Q: What is the target, and where does the binder sit?

A: It is a RelE/ParE family toxin from a type II toxin-antitoxin system of Saprospirales. The binder, a nanobody, is modelled against a mostly helical surface beside a strand. All structures and binding outcomes here are computed rather than measured.

Q: The target sequence is: MALRLEWTERAIIHLEELLNYWEDRNASKTYSLKLYSWIQTALKLLSYYPKSGRKTDNKRLFKKTVKDYFIYYTFDTNTLTIIAIIDIRRDPEYLKKFENIKIRH

The starting nanobody, numbered sequentially rather than by an antibody scheme, is: QVQLVESGGALVQPGGSLRLSCAASGFTVSKYIMRWYRQAPGKEREWVAGMFRLGDITSYEDSVKGRFTISRDDARNTVYLQMNSLKPEDTAVYYCNVNIGENYWGQGTQVTVSS

Predicted complex (target, then binder):
Amino acid sequence: MALRLEWTERAIIHLEELLNYWEDRNASKTYSLKLYSWIQTALKLLSYYPKSGRKTDNKRLFKKTVKDYFIYYTFDTNTLTIIAIIDIRRDPEYLKKFENIKIRH
Amino acid sequence: QVQLVESGGALVQPGGSLRLSCAASGFTVSKYIMRWYRQAPGKEREWVAGMFRLGDITSYEDSVKGRFTISRDDARNTVYLQMNSLKPEDTAVYYCNVNIGENYWGQGTQVTVSS
Repeated sequence: MALRLEWTERAIIHLEELLNYWEDRNASKTYSLKLYSWIQTALKLLSYYPKSGRKTDNKRLFKKTVKDYFIYYTFDTNTLTIIAIIDIRRDPEYLKKFENIKIRH
Repeated sequence: QVQLVESGGALVQPGGSLRLSCAASGFTVSKYIMRWYRQAPGKEREWVAGMFRLGDITSYEDSVKGRFTISRDDARNTVYLQMNSLKPEDTAVYYCNVNIGENYWGQGTQVTVSS
């Protein structure tokens, strides 16, 4: 049975920013719509198989790679929560600091 | 010019329901993240709910999950907040928000939950 998806405010903002980046760069929505579709497909699969992502040093935080992005998420018995969507190529110190942020349930 | 006008605030009893409206002009609601905030007297304005520009992704503050629903009518360029199972702690002025380079706010609508 698929977990219910929930989004944090941060994650919605990240999604908008990454889509806007590609739309501005390409002067077209072609790639941003494909990327959006790939993200949604990955989240649907995670809703059935939440442990299929990689575990981070934070015991409750998982990450899944989609193209150039890590999708960070947590889950419980009923819900998968998208916490952030961050470019894989960000400074490694930034990624380490993010993965140590306390996750509220 | 960007303009947001909230309406629908009222005095309701605990356990009651209320639907807020945010009529938008000067921009298209389906092109931006639309948000609801609230502010109780003497407190900071706090985020309540948000809807992604495609309308398929919504997000809620923990204290309102399962009780509040954000929705949108693109033809009327209007955003809604359906509030069910209202509690006294939901008493606040409710604001609609959009960020288009900078934040724009409406004047707010008062919701009072009291017996």

The first design is F52G. In the binder's CDR2 loop, F52 rests against target I12, L15, E16, L19 and Y36. Would this variant outcompete the starting design?

A: No, it is predicted to lose badly, and no reliable bound pose emerges. Glycine removes the ring, probably leaving a largely hydrophobic patch uncovered. The starting design remains the current lead.

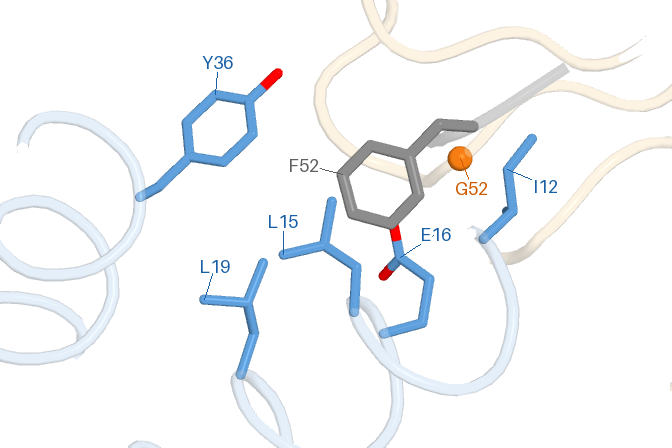
F52G, with the old side chain in gray, the new residue in orange, and target I12, L15, E16, L19 and Y36 in blue. In every panel, a dashed line is a polar contact in that particular model; the text counts only contacts that most of the models share.

Q: Binder I33, in CDR1, touches target I12 and E16, while I57, in CDR2, touches target W7, I12 and Y36. Could I33K+I57E cost the binder some grip?

A: Yes, the predicted grip loosens sharply, with no convincing pose. Burying charges against hydrophobic residues is probably costly, though neither mutation can be blamed alone.

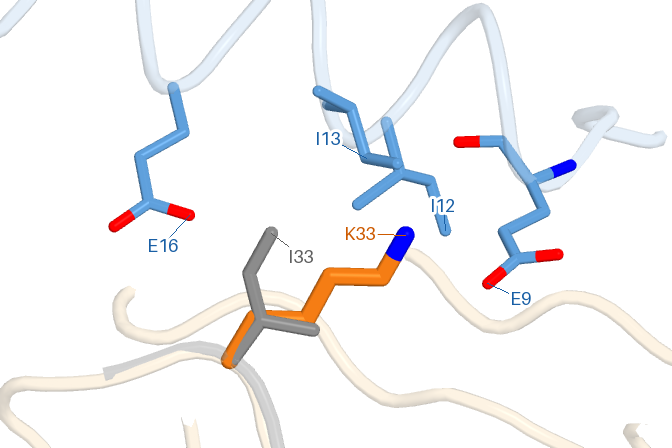
I33K laid onto the earlier pose, near target E9, I12, I13 and E16.

Q: R35, in CDR1, only grazes target E9 and I13. Does R35I leave binding intact?

A: No, it severely impairs predicted binding and leaves the pose uncertain. Such light contacts hardly explain that, but arginine's positive charge may suit the nearby target glutamates.

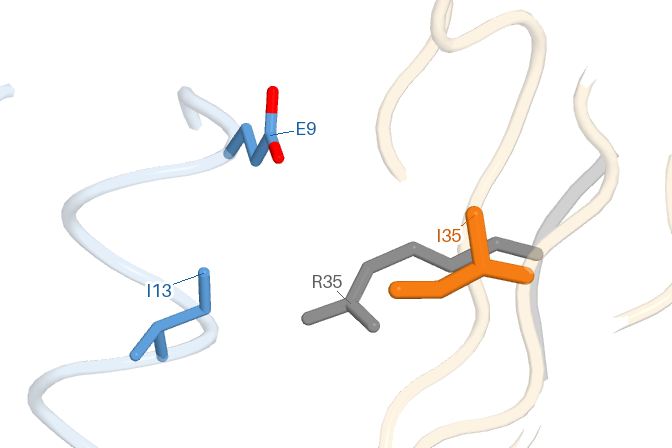
R35I beside target E9 and I13.

Q: G50, in CDR2, just brushes target I12. Which binds more tightly, G50Y or the current lead?

A: The current lead, by prediction. The variant has no dependable pose, perhaps because a tyrosine ring cannot fit where glycine sits.

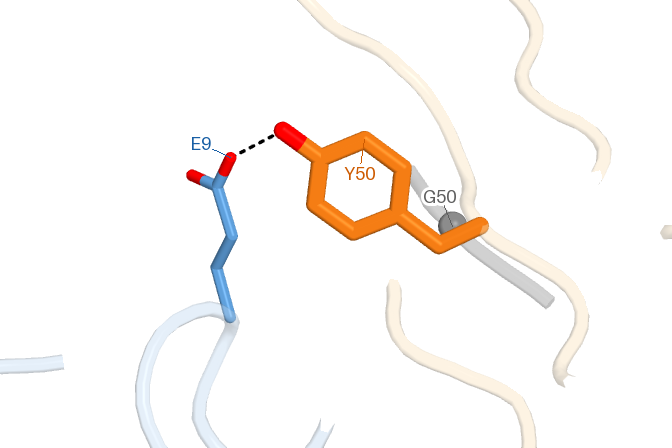
G50Y beside target E9.

Q: Back to binder F52, lying across target I12, L15, E16, L19 and Y36. Would F52V outcompete the current lead?

A: No, it is expected to lose, and its placement is unclear. Valine is hydrophobic but probably too short to cover what the ring does.

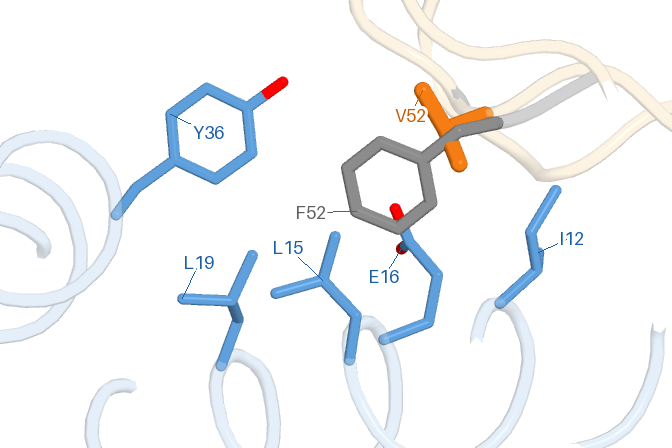
F52V with target I12, L15, E16, L19 and Y36.

Q: Binder I57 nestles against target W7, I12 and Y36. Could I57S weaken the grip?

A: Yes, the modelled grip loosens greatly, and no clear pose remains. Small, polar serine probably cannot replace isoleucine's packing against those rings.

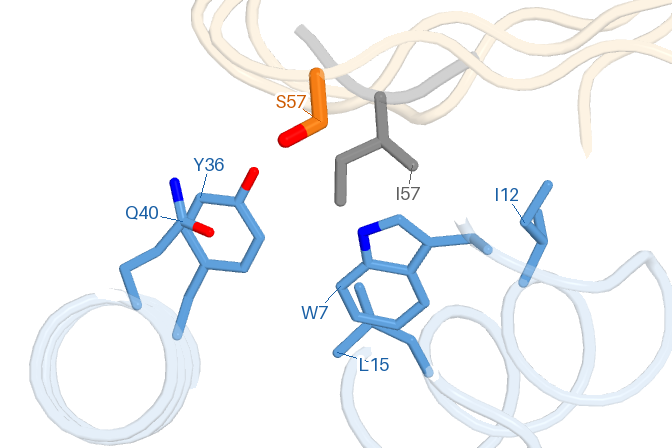
I57S with target W7, I12, L15, Y36 and Q40.

Q: Binder I33 contacts target I12 and E16, while N103, in CDR3, has no lasting contact. Does I33V+N103H leave binding intact?

A: Yes, and it improves predicted binding. V33 keeps both contacts and adds a backbone hydrogen bond to target E16. Binder R35 gains a salt bridge to that glutamate, while binder S59 loses its hydrogen bond to the target's E9 backbone. Smaller valine may let CDR1 settle better, but the two mutations' effects are not separated. Both enter the current lead.

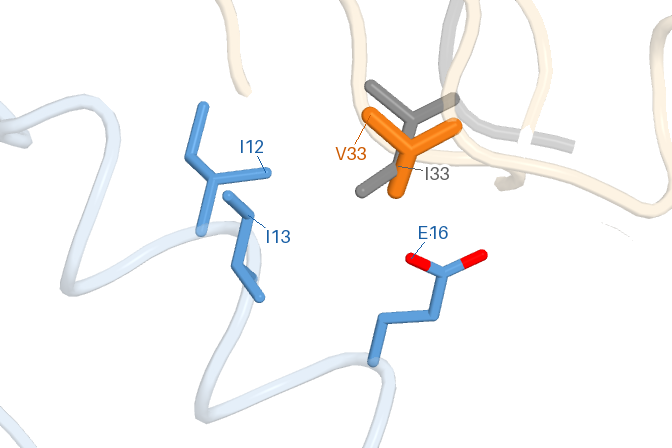
I33V with target I12, I13 and E16.

Q: R53, in CDR2, leans on target L19, hydrogen-bonds to N20 and forms a salt bridge with E23. Which binds more tightly, R53N or the current lead?

A: Neither; the predictions look equivalent, so the lead stays. N53 makes no stable contact, and binder V33 and D56 lose hydrogen bonds to target E16 and Y36, respectively. A new backbone hydrogen bond from binder L54 to target Y36 may compensate.

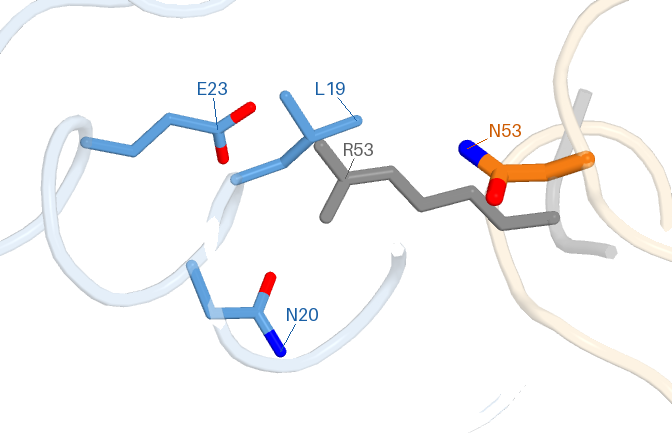
R53N with target L19, N20 and E23.

Q: Binder I57 meets target W7, I12 and Y36. Would I57L outcompete the current lead?

A: No, it is predicted to lose. L57 keeps only target W7, and binder V33 loses its backbone bond to target E16. Leucine matches isoleucine in size, so the branching pattern probably matters.

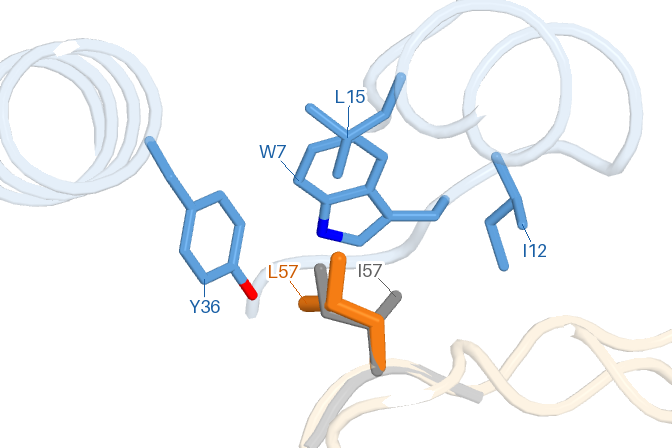
I57L with target W7, I12, L15 and Y36.

Q: Binder R53 engages target L19, N20 and E23, while T58, also in CDR2, skims target I12. Could R53N+T58L cost some grip?

A: No, the computed grip stays about the same, and neither mutation is kept. N53 again has no lasting contact, and L58 only brushes target W7 and I12. Hydrogen bonds shift as with R53N alone, and binder S59 regains its bond to the target's E9 backbone. T58L seems to add little.

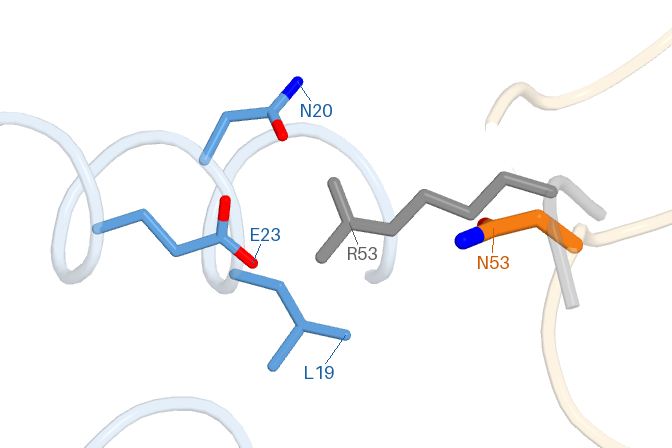
R53N, from R53N+T58L, with target L19, N20 and E23.

Q: In the current lead, F52 covers target L15, E16, L19 and Y36. Does F52L leave binding intact?

A: No, predicted binding suffers greatly, with no trustworthy pose. Hydrophobicity alone seems insufficient here; the patch may need a broad, flat ring.

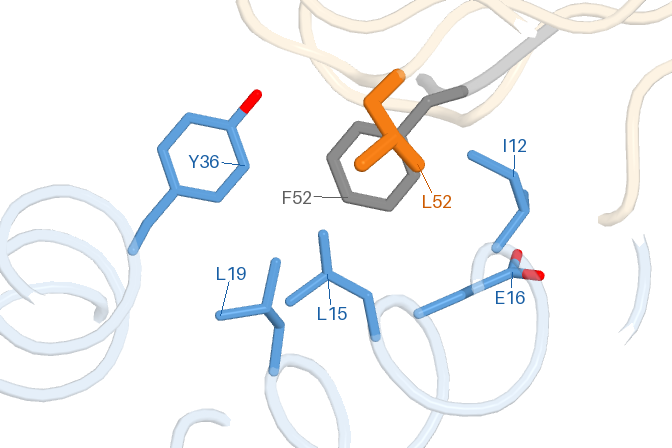
F52L with target I12, L15, E16, L19 and Y36.

Q: F52D replaces that same ring over target L15, E16, L19 and Y36. Which binds more tightly, this variant or the current lead?

A: The current lead, by a wide predicted margin. The variant cannot be placed reliably. Aspartate likely sacrifices packing while bringing a negative charge toward target E16.

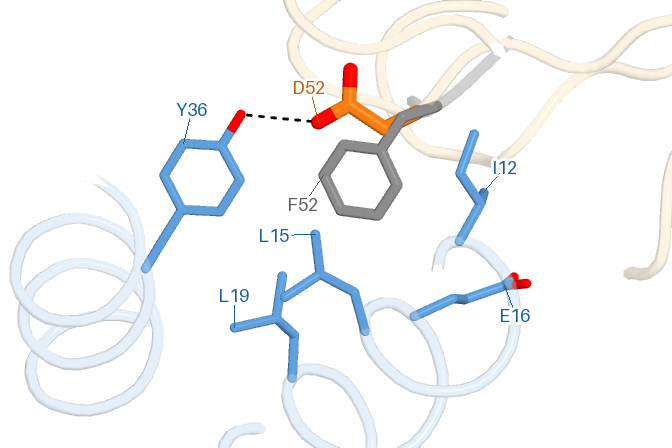
F52D with target I12, L15, E16, L19 and Y36.

Q: S59, in CDR2, hydrogen-bonds to the target's W7 backbone and sits against W7 and I12. Would S59D outcompete the current lead?

A: No, it is expected to lose heavily, and its pose is unresolved. A carboxylate probably fares poorly against these hydrophobic residues, especially with target E9 nearby.

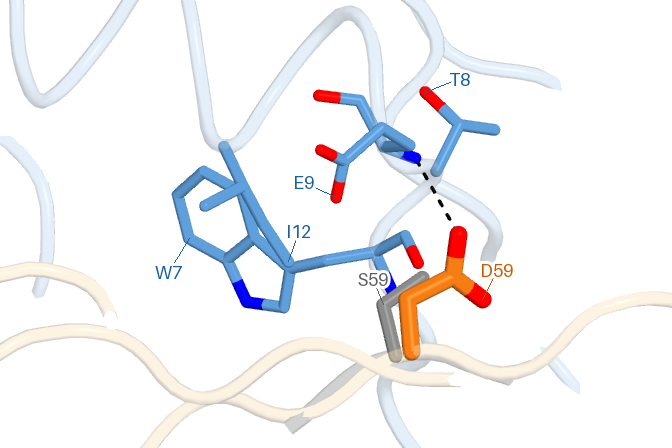
S59D with target W7, T8, E9 and I12.

Q: Binder R53 reaches target L19, N20 and E23. Could R53G cost some grip?

A: Yes, the predicted grip loosens. G53 merely grazes target Y36. Since asparagine gives up arginine's contacts without a penalty, the likelier problem is that glycine makes CDR2 too flexible.

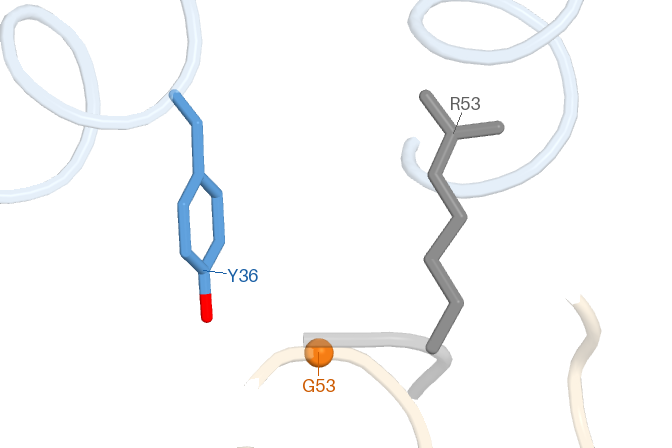
R53G near target Y36, with the old binder laid onto the new pose.

Q: Binder S59 lies against target W7 and I12, bonded to the W7 backbone. Does S59I leave binding intact?

A: No, it impairs modelled binding. The pose shifts, and I59 meets target Y36 instead. Binder W47 moves from target E9 to I12, and binder R53 gains packing against target N20 and a salt bridge with D24. Binder F52 loses target Y36, and V33 loses its backbone bond to target E16. Isoleucine branches close to the backbone and may not fit the original arrangement.

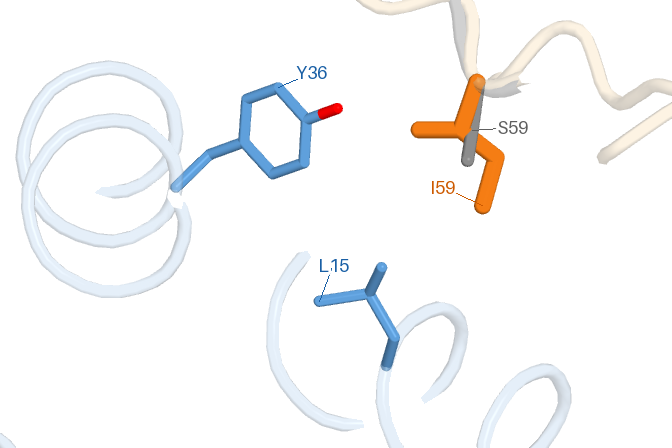
S59I near target L15 and Y36, with the old binder laid onto the new pose.

Q: S59Y replaces the same serine beside target W7 and I12. Which binds more tightly, this variant or the current lead?

A: Neither; they are predicted to be about equal, and serine stays. Y59 lies against target W7, E9 and I12. Binder D56 gains packing with target Y36 and a hydrogen bond to Q40, while binder V33 loses its backbone bond to target E16. The new contacts may offset the lost hydrogen bonds.

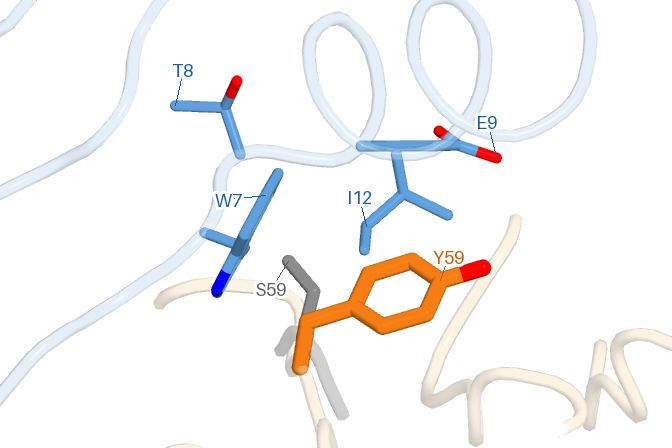
S59Y with target W7, T8, E9 and I12.

Q: Binder R53 still touches target L19 and makes polar bonds with N20 and E23. Would R53Y outcompete the current lead?

A: Yes, the predictions suggest it would, and it becomes the current lead. Y53 only skims those residues. Binder L54 and G55 gain backbone hydrogen bonds to target Y36, and binder S59 regains its bond to the target's E9 backbone. Target Y36 loses its packing with binder F52 and its bond with D56, and binder V33 loses its backbone bond to target E16. Tyrosine may help mainly by changing how CDR2 sits.

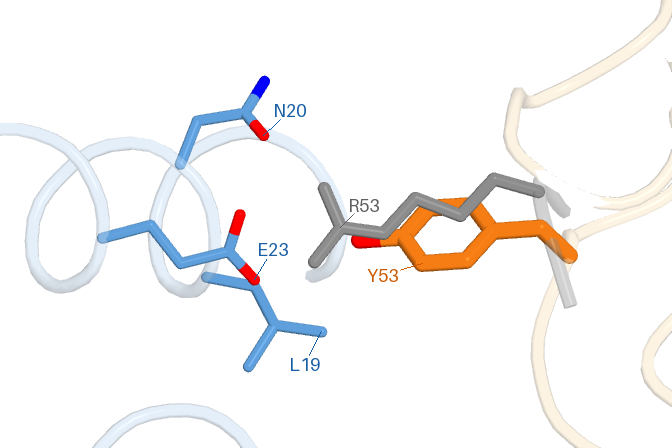
R53Y with target L19, N20 and E23.

Q: Binder S59 now bonds to the target backbone at W7 and E9 and touches W7 and I12. Could S59G cost some grip?

A: No, the predicted grip tightens, and the mutation is kept. G59 only brushes target W7 and I12. In the binder's framework, Y37 gains a hydrogen bond to target E9 and K65 packs against target E6, while in CDR2, I57 loses target I12. Removing the side chain may let the framework settle closer.

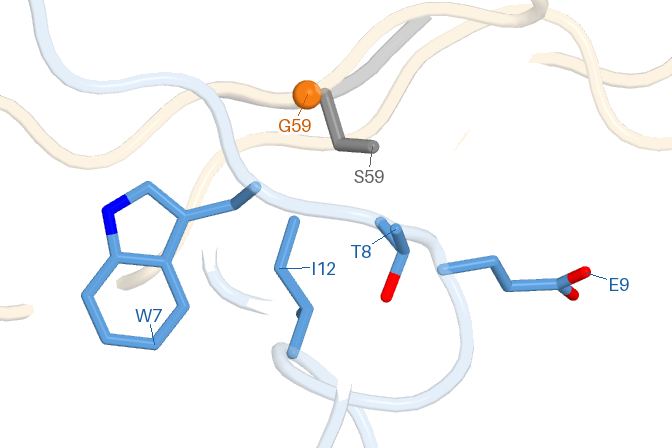
S59G with target W7, T8, E9 and I12.

Q: Which design is best overall?

A: I33V+R53Y+S59G+N103H, which has a confidently modelled interface and is predicted to bind far better than the start. Its sequence is: QVQLVESGGALVQPGGSLRLSCAASGFTVSKYVMRWYRQAPGKEREWVAGMFYLGDITGYEDSVKGRFTISRDDARNTVYLQMNSLKPEDTAVYYCNVNIGEHYWGQGTQVTVSS

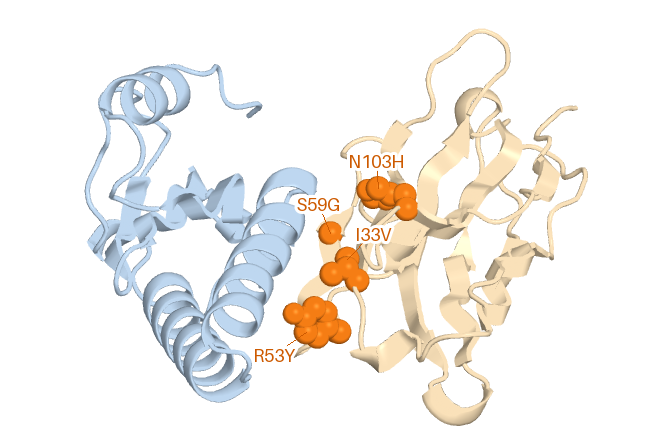
The final complex, with the target pale blue, the binder pale orange, and side chains that differ from the start as orange spheres.

Q: What does this target want from a binder?

A: The predictions favor a closely fitted hydrophobic center in CDR2: phenylalanine at 52 over target L15, E16 and L19, and isoleucine at 57 against target W7 and Y36. Binder L54 and G55 add backbone hydrogen bonds to that tyrosine.

Around this center, they favor complementary charges, pairing binder R35 with target E16, binder K65 with target E6, and binder D62 with target R104. Binder Y37 and W47 meet target E9. Glycine does best at binder position 59 and tyrosine at 53, where a salt bridge appears dispensable. Valine at 33 is favored, though only seen together with H103.

The predictions argue against replacing binder F52 or I57, even with leucine. They also disfavor isoleucine at 35, tyrosine at 50, glycine at 53, and aspartate or isoleucine at 59.